# Editing a minibinder against N-formylglutamate amidohydrolase

The target was a bacterial N-formylglutamate amidohydrolase.

Target sequence: MVFSIHSFTPAWKGVARPWHAAILWDADPRLNLFMIDELRKHDNLQVGDNEPYDGALKNDTMYRHCTKLGLAQSLLEVRQDLIADEKGVAKWVDILAPILLAANERAEMHIIKHYGSRTQGAVSKG

Starting binder: QRDRDHLSVVSNSSRVVGPDGAVTLELVVRIRRDAGGRLVVEFEAYWYDPDDPDRLLKKLTLTRPAPARRR

Co-folded model of the target and the binder:
């Protein structure tokens, strides 16, 4: 399984973003739904499910490679102010480590399976 | 048959702006087995000067072992 961490700005065009983190995903639910469910067990976190961005439209290179290979994958984005310093990074390490360890023990995370893409590889008809 | 598989991690560098100014953060995550077969998660955080990607300002390594099986 493959896990990627990105970040997003705490505000966009002057409007504060309420999410602390988001999972951006396309069609493969295995790791993505597990991550969302585990993150949402933290009552103090507001977790986006394809918010603020749709993972199928993100055009992330690693996501596209894993989709082609049939690998379970997830793309987490954390709000930038929450990981700006060592203390913030350590808090997110403590959140993520047990979740990733639990995910790694699930057999479905290590099976090659092809779910395709909701955007058909982001190439629209000409 | 994937009992020796590890989390493959690709981290991305992000420009992170906090109250103390901007930095570029690279965060790398790995799951591996230690010599005793216990799963370990390892996070490496690298902070770079946003105007000079070769200038490492700070590095932090955090390791979290899996809990013991069936206590």

Every structure and binding outcome here was predicted by computer, and none was measured.

## V9S + V10L

V9S + V10L made a better predicted binder than the starting design. Both edits sat in a binder loop beside the target's first strand. V10 had offered a backbone hydrogen bond to target S4, whereas leucine reached target V2 and the helix residues T61 and H65. Position 9 made only glancing contact before and after, so the longer hydrophobic side chain at 10 was the likelier contributor. This mutant became the incumbent.

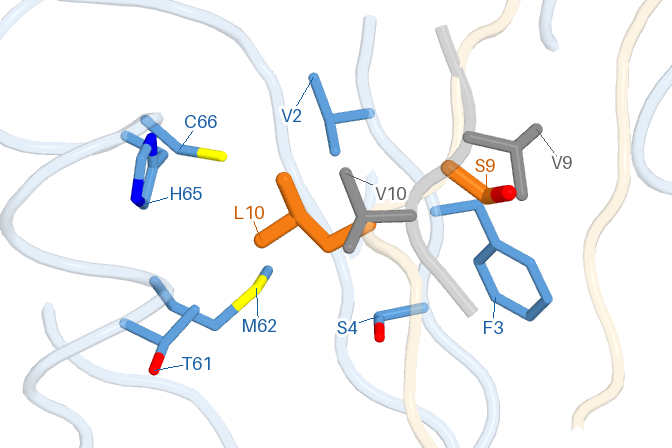
V10L and V9S beside target V2, F3, T61 and H65, with old side chains gray, new ones orange and target residues blue. Each close-up shows one of several predicted models, with close polar atoms joined by dashes; the text counts only contacts that most of the models share.

## S14F + P19L

With S14F + P19L, predicted affinity stayed about level. In the binder's first strand, S14 had hydrogen-bonded to target S7. Phenylalanine gave up that bonding and lay against target H6, S7 and I83, so added surface contact may have offset the polar loss. Loop position 19 had no lasting contact either way. The incumbent stayed.

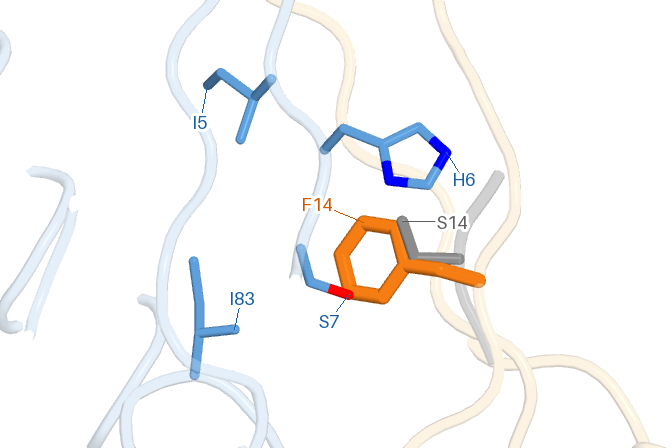
S14F with target I5, H6, S7 and I83.

## G18W + P65A

The predicted effect of G18W + P65A was roughly neutral, and neither edit was kept. Tryptophan brought a previously unengaged binder loop position against target D81 and A84, while alanine, like proline, only grazed target L101. Elsewhere, binder D5 lost its backbone hydrogen bond to target N104. A large new side chain had added contact without any net gain.

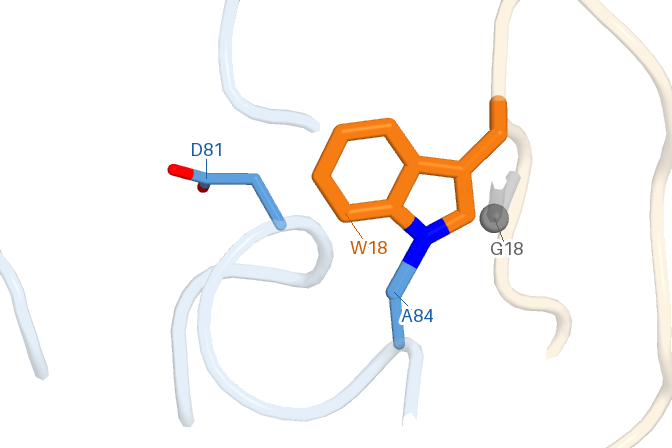
G18W near target D81 and A84, with the old binder laid onto the new pose.

## L10E + A45N + R64E

Predicted affinity fell sharply with L10E + A45N + R64E. The mutant could not be placed reliably on the target, so only the old contacts offered clues. Binder L10 had nestled against target V2, T61 and H65, A45 had skimmed target V89, and R64 had formed a salt bridge with target D94. Putting a charge into the leucine's site and reversing the charge opposite D94 were both plausible liabilities. All three edits were discarded.

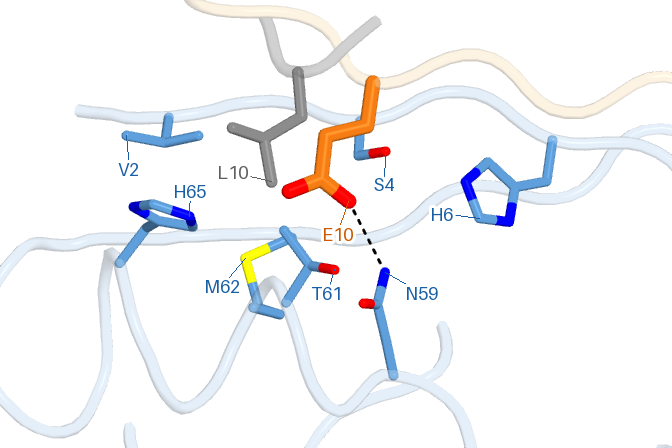
L10E with target V2, T61, M62 and H65.

## R2L + S14Q

R2L + S14Q had a positive predicted effect. Near the binder's N-terminus, leucine met target H110, where arginine had found no stable partner. Glutamine at 14 preserved serine's hydrogen bonding to target S7, extended it to the backbone of I5, and rested against H6 and S7. Its longer polar side chain seemed well suited to this strand, although either edit could have supplied the gain. Both entered the incumbent.

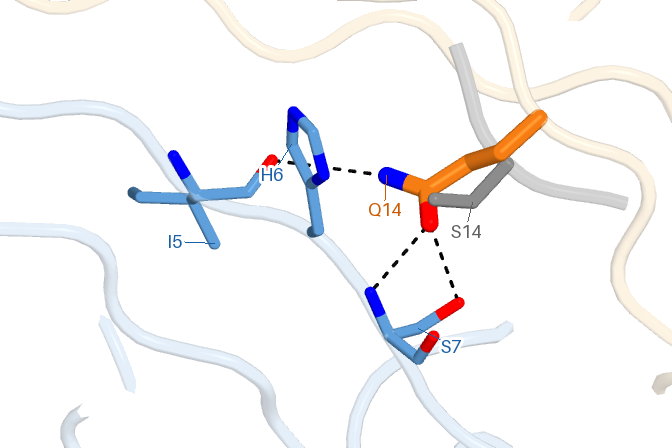
S14Q beside target I5, H6 and S7.

## H6R + S8V + V16I

The H6R + S8V + V16I mutant was a poorer predicted binder and was set aside. In the binder's N-terminal loop, position 6 lost its backbone pairing with target M1, although V8 kept serine's pairing with target M1 and F3. In the first strand, I16 added target I83 to valine's contacts with Q80 and A84. Binder R4 and W47 also lost hydrogen bonds, so scattered losses may have outweighed that addition.

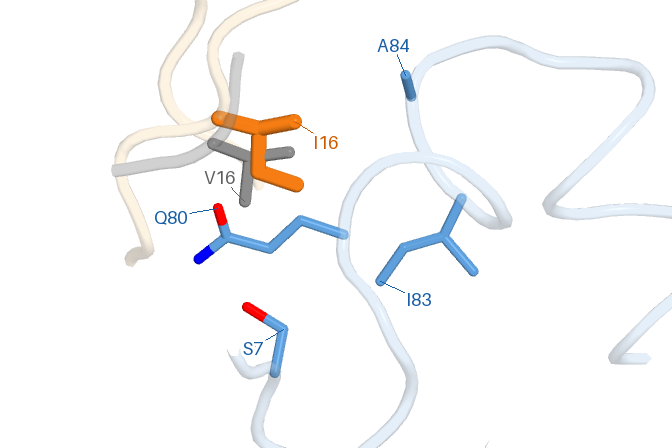
V16I with target Q80, I83 and A84.

## S8V + I31F

Predicted affinity dropped with S8V + I31F, leaving the incumbent in place. Binder V8 held its backbone hydrogen bonds and picked up target V2. In the binder's second strand, F31 added target M1 and L100 to isoleucine's contacts with L101 and N104. However, binder L7 and F43 both lost touch with target L100. The contacts did not clearly explain the decline.

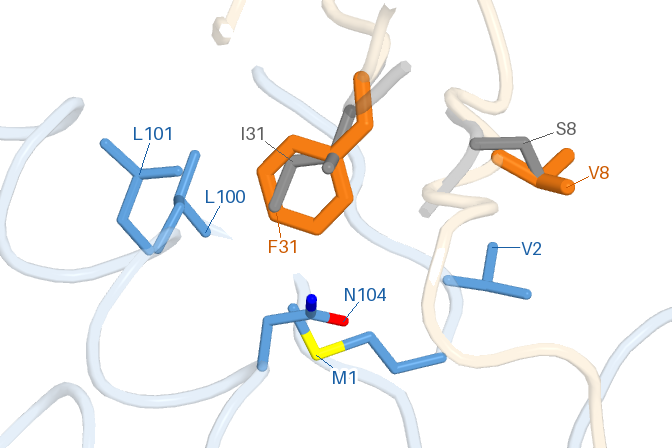
I31F and S8V near target M1, V2, L100, L101 and N104.

## R15A + L27Y + L60F

For R15A + L27Y + L60F, the predicted effect was negative. Binder position 15 lost its backbone hydrogen bond to target Q80. In the second strand, Y27 kept leucine's contacts with target I5 and I83 and bonded to the I83 backbone, but lost V89. F60 met the same target residues as leucine, E86 and V89. Binder Q14 also lost its bond to target I5, suggesting a looser first strand. None of the edits was retained.

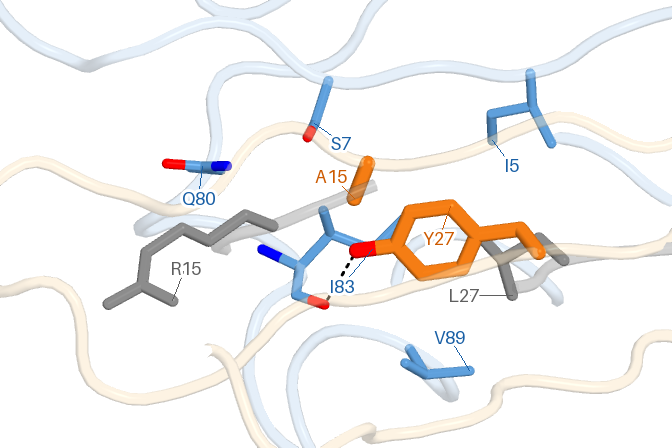
L27Y and R15A among target I5, Q80, I83 and V89.

## L2Q + R4P + I31V

L2Q + R4P + I31V gave a much poorer predicted binder and was rejected. Glutamine abandoned leucine's contact with target H110. Proline at 4 made a backbone hydrogen bond to H110 but lost arginine's packing there and its backbone bond to target N104. The smaller V31 no longer reached target L101 and scarcely met N104. Together, the edits probably weakened the hold on this end of the target.

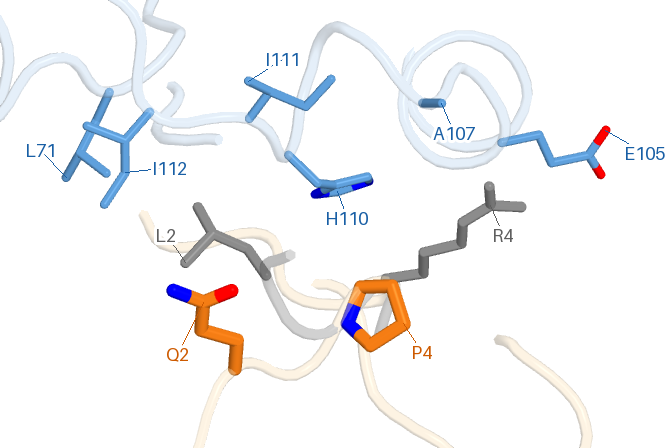
L2Q and R4P near target E105, H110 and I112.

## N12K + G18T

With N12K + G18T, predicted affinity fell, and the incumbent stood. Binder loop residue N12 had both leaned on target H6 and hydrogen-bonded to it. Lysine kept only the packing, perhaps because its long, charged side chain could not reproduce the amide's bonding geometry. T18 made firmer contact with target A84 than glycine had, apparently without compensating.

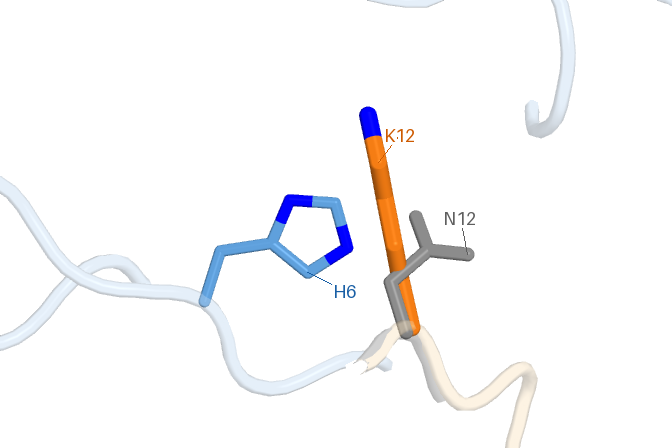
N12K next to target H6.

## H6R + V16I + I31F

Predicted affinity rose with H6R + V16I + I31F, which became the incumbent. Binder R6 kept the backbone pairing with target M1, and I16 kept valine's contacts with target Q80 and A84. F31 added target M1 to L101 and N104. The binder's N-terminus also rearranged, with Q1 pairing with the backbone of target H110 and D5 replacing R4 as the hydrogen-bonding partner of target N104.

Each of these edits had already appeared in a poorer predicted binder, always alongside S8V. That implicated valine at 8, although its contacts did not show why and no mutant tested it alone.

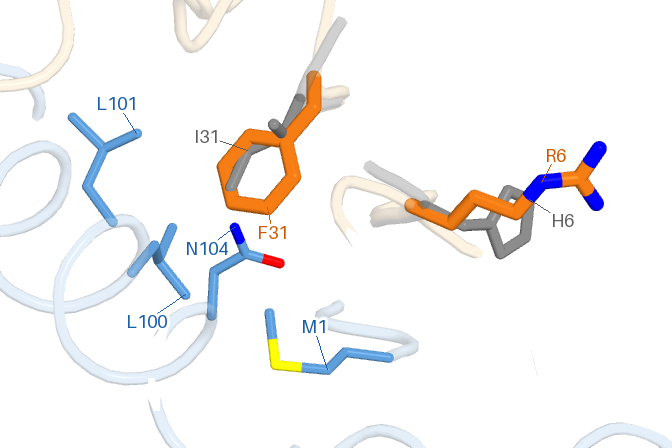
I31F and H6R with target M1, L100, L101 and N104.

## L2Y + D3S

The predicted effect of L2Y + D3S was negative, so neither edit went forward. Binder L2 had paired with the backbone of target H110 and lain against H110 and I112. Tyrosine kept only the H110 packing, and binder Q1 lost its backbone pairing too. Position 3 remained marginal. The bulkier ring may have pushed the terminus out of alignment.

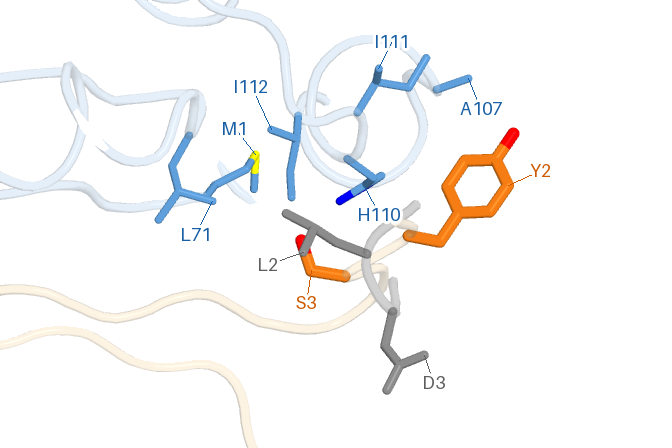
L2Y and D3S near target H110, I111 and I112.

## Q14N + L62R

Q14N + L62R lowered predicted affinity steeply and was dropped. Asparagine, shorter than glutamine by one methylene, still bonded to target S7 but no longer reached I5 or H6. In the binder's fourth strand, L62 had covered target A90 and V93, whereas arginine met only V93. A charged side chain probably suited that nonpolar helix face badly, though the shorter amide may have shared the blame.

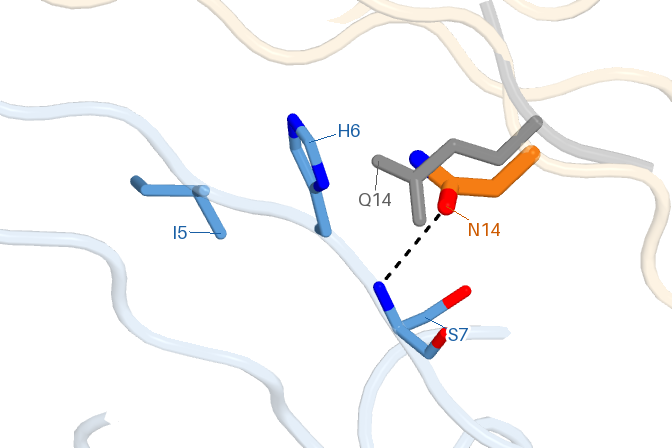
Q14N alongside target I5, H6 and S7.

## I16Q + F31Y

A far poorer predicted binder came from I16Q + F31Y. Glutamine at 16 retained target Q80 but lost A84. Tyrosine kept phenylalanine's contacts and added target L100, including a hydrogen bond to its backbone. Meanwhile, binder Q1 and D5 lost their bonds to target H110 and N104. Both edits added polarity at positions that seemed to prefer hydrophobic side chains, and the incumbent was unchanged.

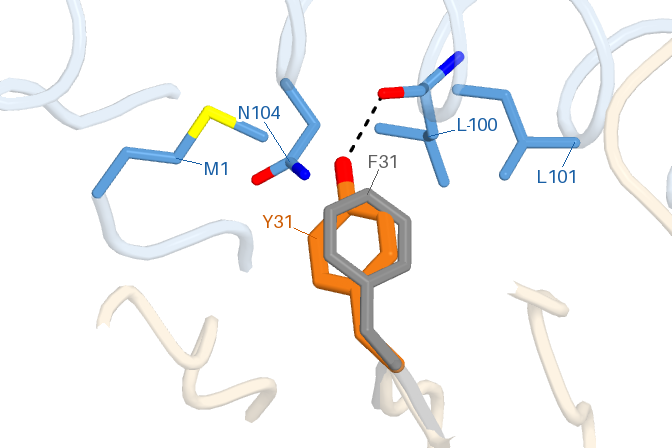
F31Y among target M1, L100, L101 and N104.

## R4K + F31M + F43L

Predicted affinity fell a long way with R4K + F31M + F43L, and the edits were discarded. Lysine made backbone bonds to target N104 and H110 but lacked the salt bridge that the incumbent's R4 had formed with target E105. M31 traded target M1 for L100. In the binder's third strand, F43 had spanned target I5, V93, L96 and A97, while leucine reached only V93. Underfilling that hydrophobic site was a likely cost.

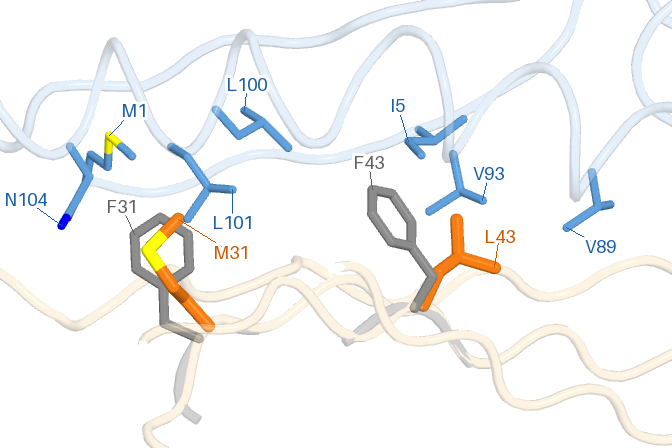
F31M and F43L with target M1, I5, V93, L100 and L101.

## F43Y + L62M

F43Y + L62M had a strongly negative predicted effect and was not kept. Methionine preserved leucine's contacts with target A90 and V93 and added V89. Tyrosine hydrogen-bonded to the backbone of target A97, but of phenylalanine's packing partners only V93 remained. That pointed toward position 43, where the hydroxyl may have shifted the ring out of its nonpolar seat.

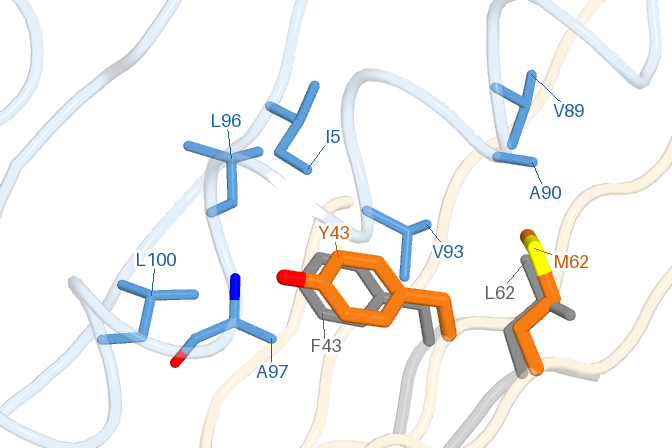
F43Y and L62M facing target I5, A90, V93, L96 and A97.

## I16M + V17A

The I16M + V17A mutant was a poorer predicted binder than the incumbent, which stayed. Methionine added target I83 to isoleucine's contacts, and position 17 remained peripheral. Farther away, binder Q1 and D5 lost bonds to target H110 and N104. The local contacts did not explain the result, though removing adjacent beta-branched residues might have made the binder's strand less stable.

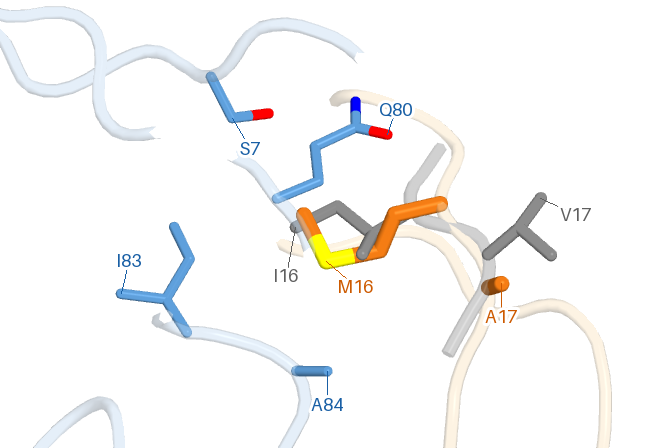
I16M and V17A near target Q80, I83 and A84.

## R4N + L62K + P65D

With R4N + L62K + P65D, predicted affinity fell markedly, and the mutant was rejected. Asparagine still met target H110 but could not replace the salt bridge to E105. Lysine at 62 lost target A90, as arginine had, again suggesting that charge fitted this helix face poorly. Aspartate at 65, like proline, only brushed target L101.

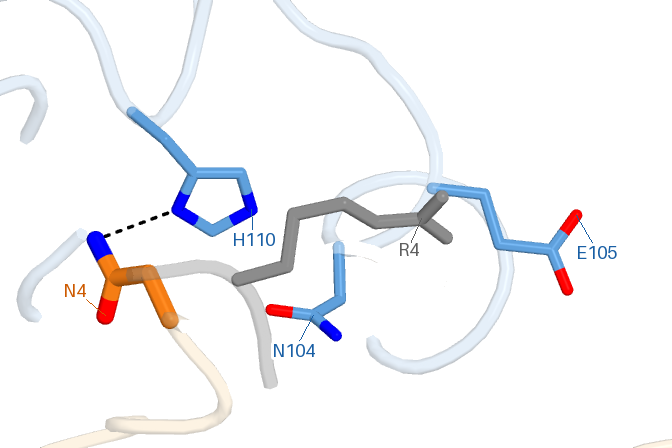
R4N with target N104, E105 and H110.

## R4I + Q14M + I16V

R4I + Q14M + I16V produced a much poorer predicted binder and did not replace the incumbent. Isoleucine at 4 engaged target H110 but gave up the E105 salt bridge, and binder Q1 and L2 lost their pairing with H110. M14 still lay against target H6 and S7, without glutamine's hydrogen bonds. V16 kept isoleucine's contacts, so the polar losses seemed the likelier cause.

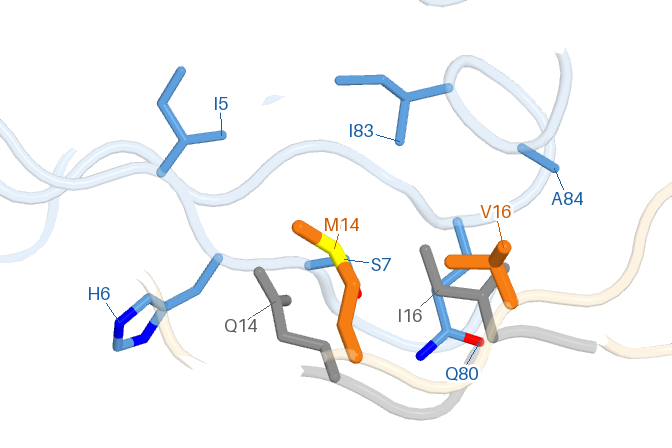
Q14M and I16V beside target I5, H6, S7, Q80 and A84.

## The final design and the target's preferences

The best design carried R2L + H6R + V9S + V10L + S14Q + V16I + I31F. It was a far better predicted binder than the start, with a confidently modelled interface.

Final binder: QLDRDRLSSLSNSQRIVGPDGAVTLELVVRFRRDAGGRLVVEFEAYWYDPDDPDRLLKKLTLTRPAPARRR

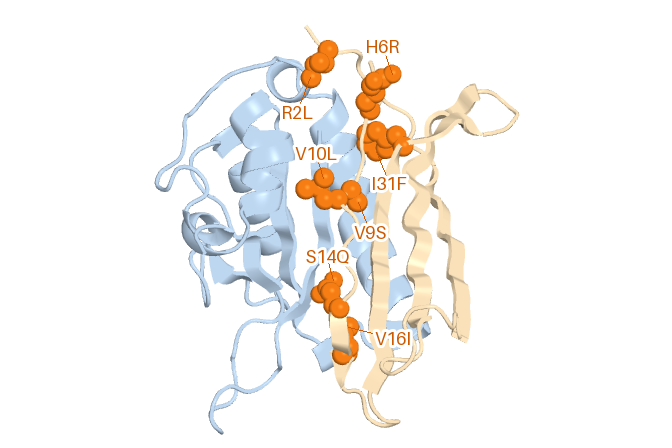
The whole final complex, with the target pale blue, the binder pale orange and side chains that differed from the start as orange spheres.

Because edits always came in groups, the preferences at individual positions remained inferences. The predictions favored hydrophobic side chains across the target's helices: binder F43 between target I5, V93, L96 and A97, L62 over A90 and V93, and F31 against M1, L101 and N104. They also favored binder L10 against target V2, T61 and H65, and isoleucine or valine at 16 against Q80 and A84.

Along the target's first strand, the favored designs relied on hydrogen bonds, with backbone pairing from binder positions 6 and 8, N12 bonding to target H6, and Q14 reaching I5 and S7. At the binder's N-terminus, they used L2 against target H110 and I112. They also kept complementary charges, with binder R4, K58 and R64 opposite target E105, E86 and D94, respectively.

The predictions argued against charge at binder positions 10 and 62, a hydroxyl on the rings at 31 or 43, a smaller side chain at 43, valine at 8, and replacing R4. Above all, they favored side chains that fitted while preserving the surrounding hydrogen bonds and packing, since extra contact alone often brought no predicted gain.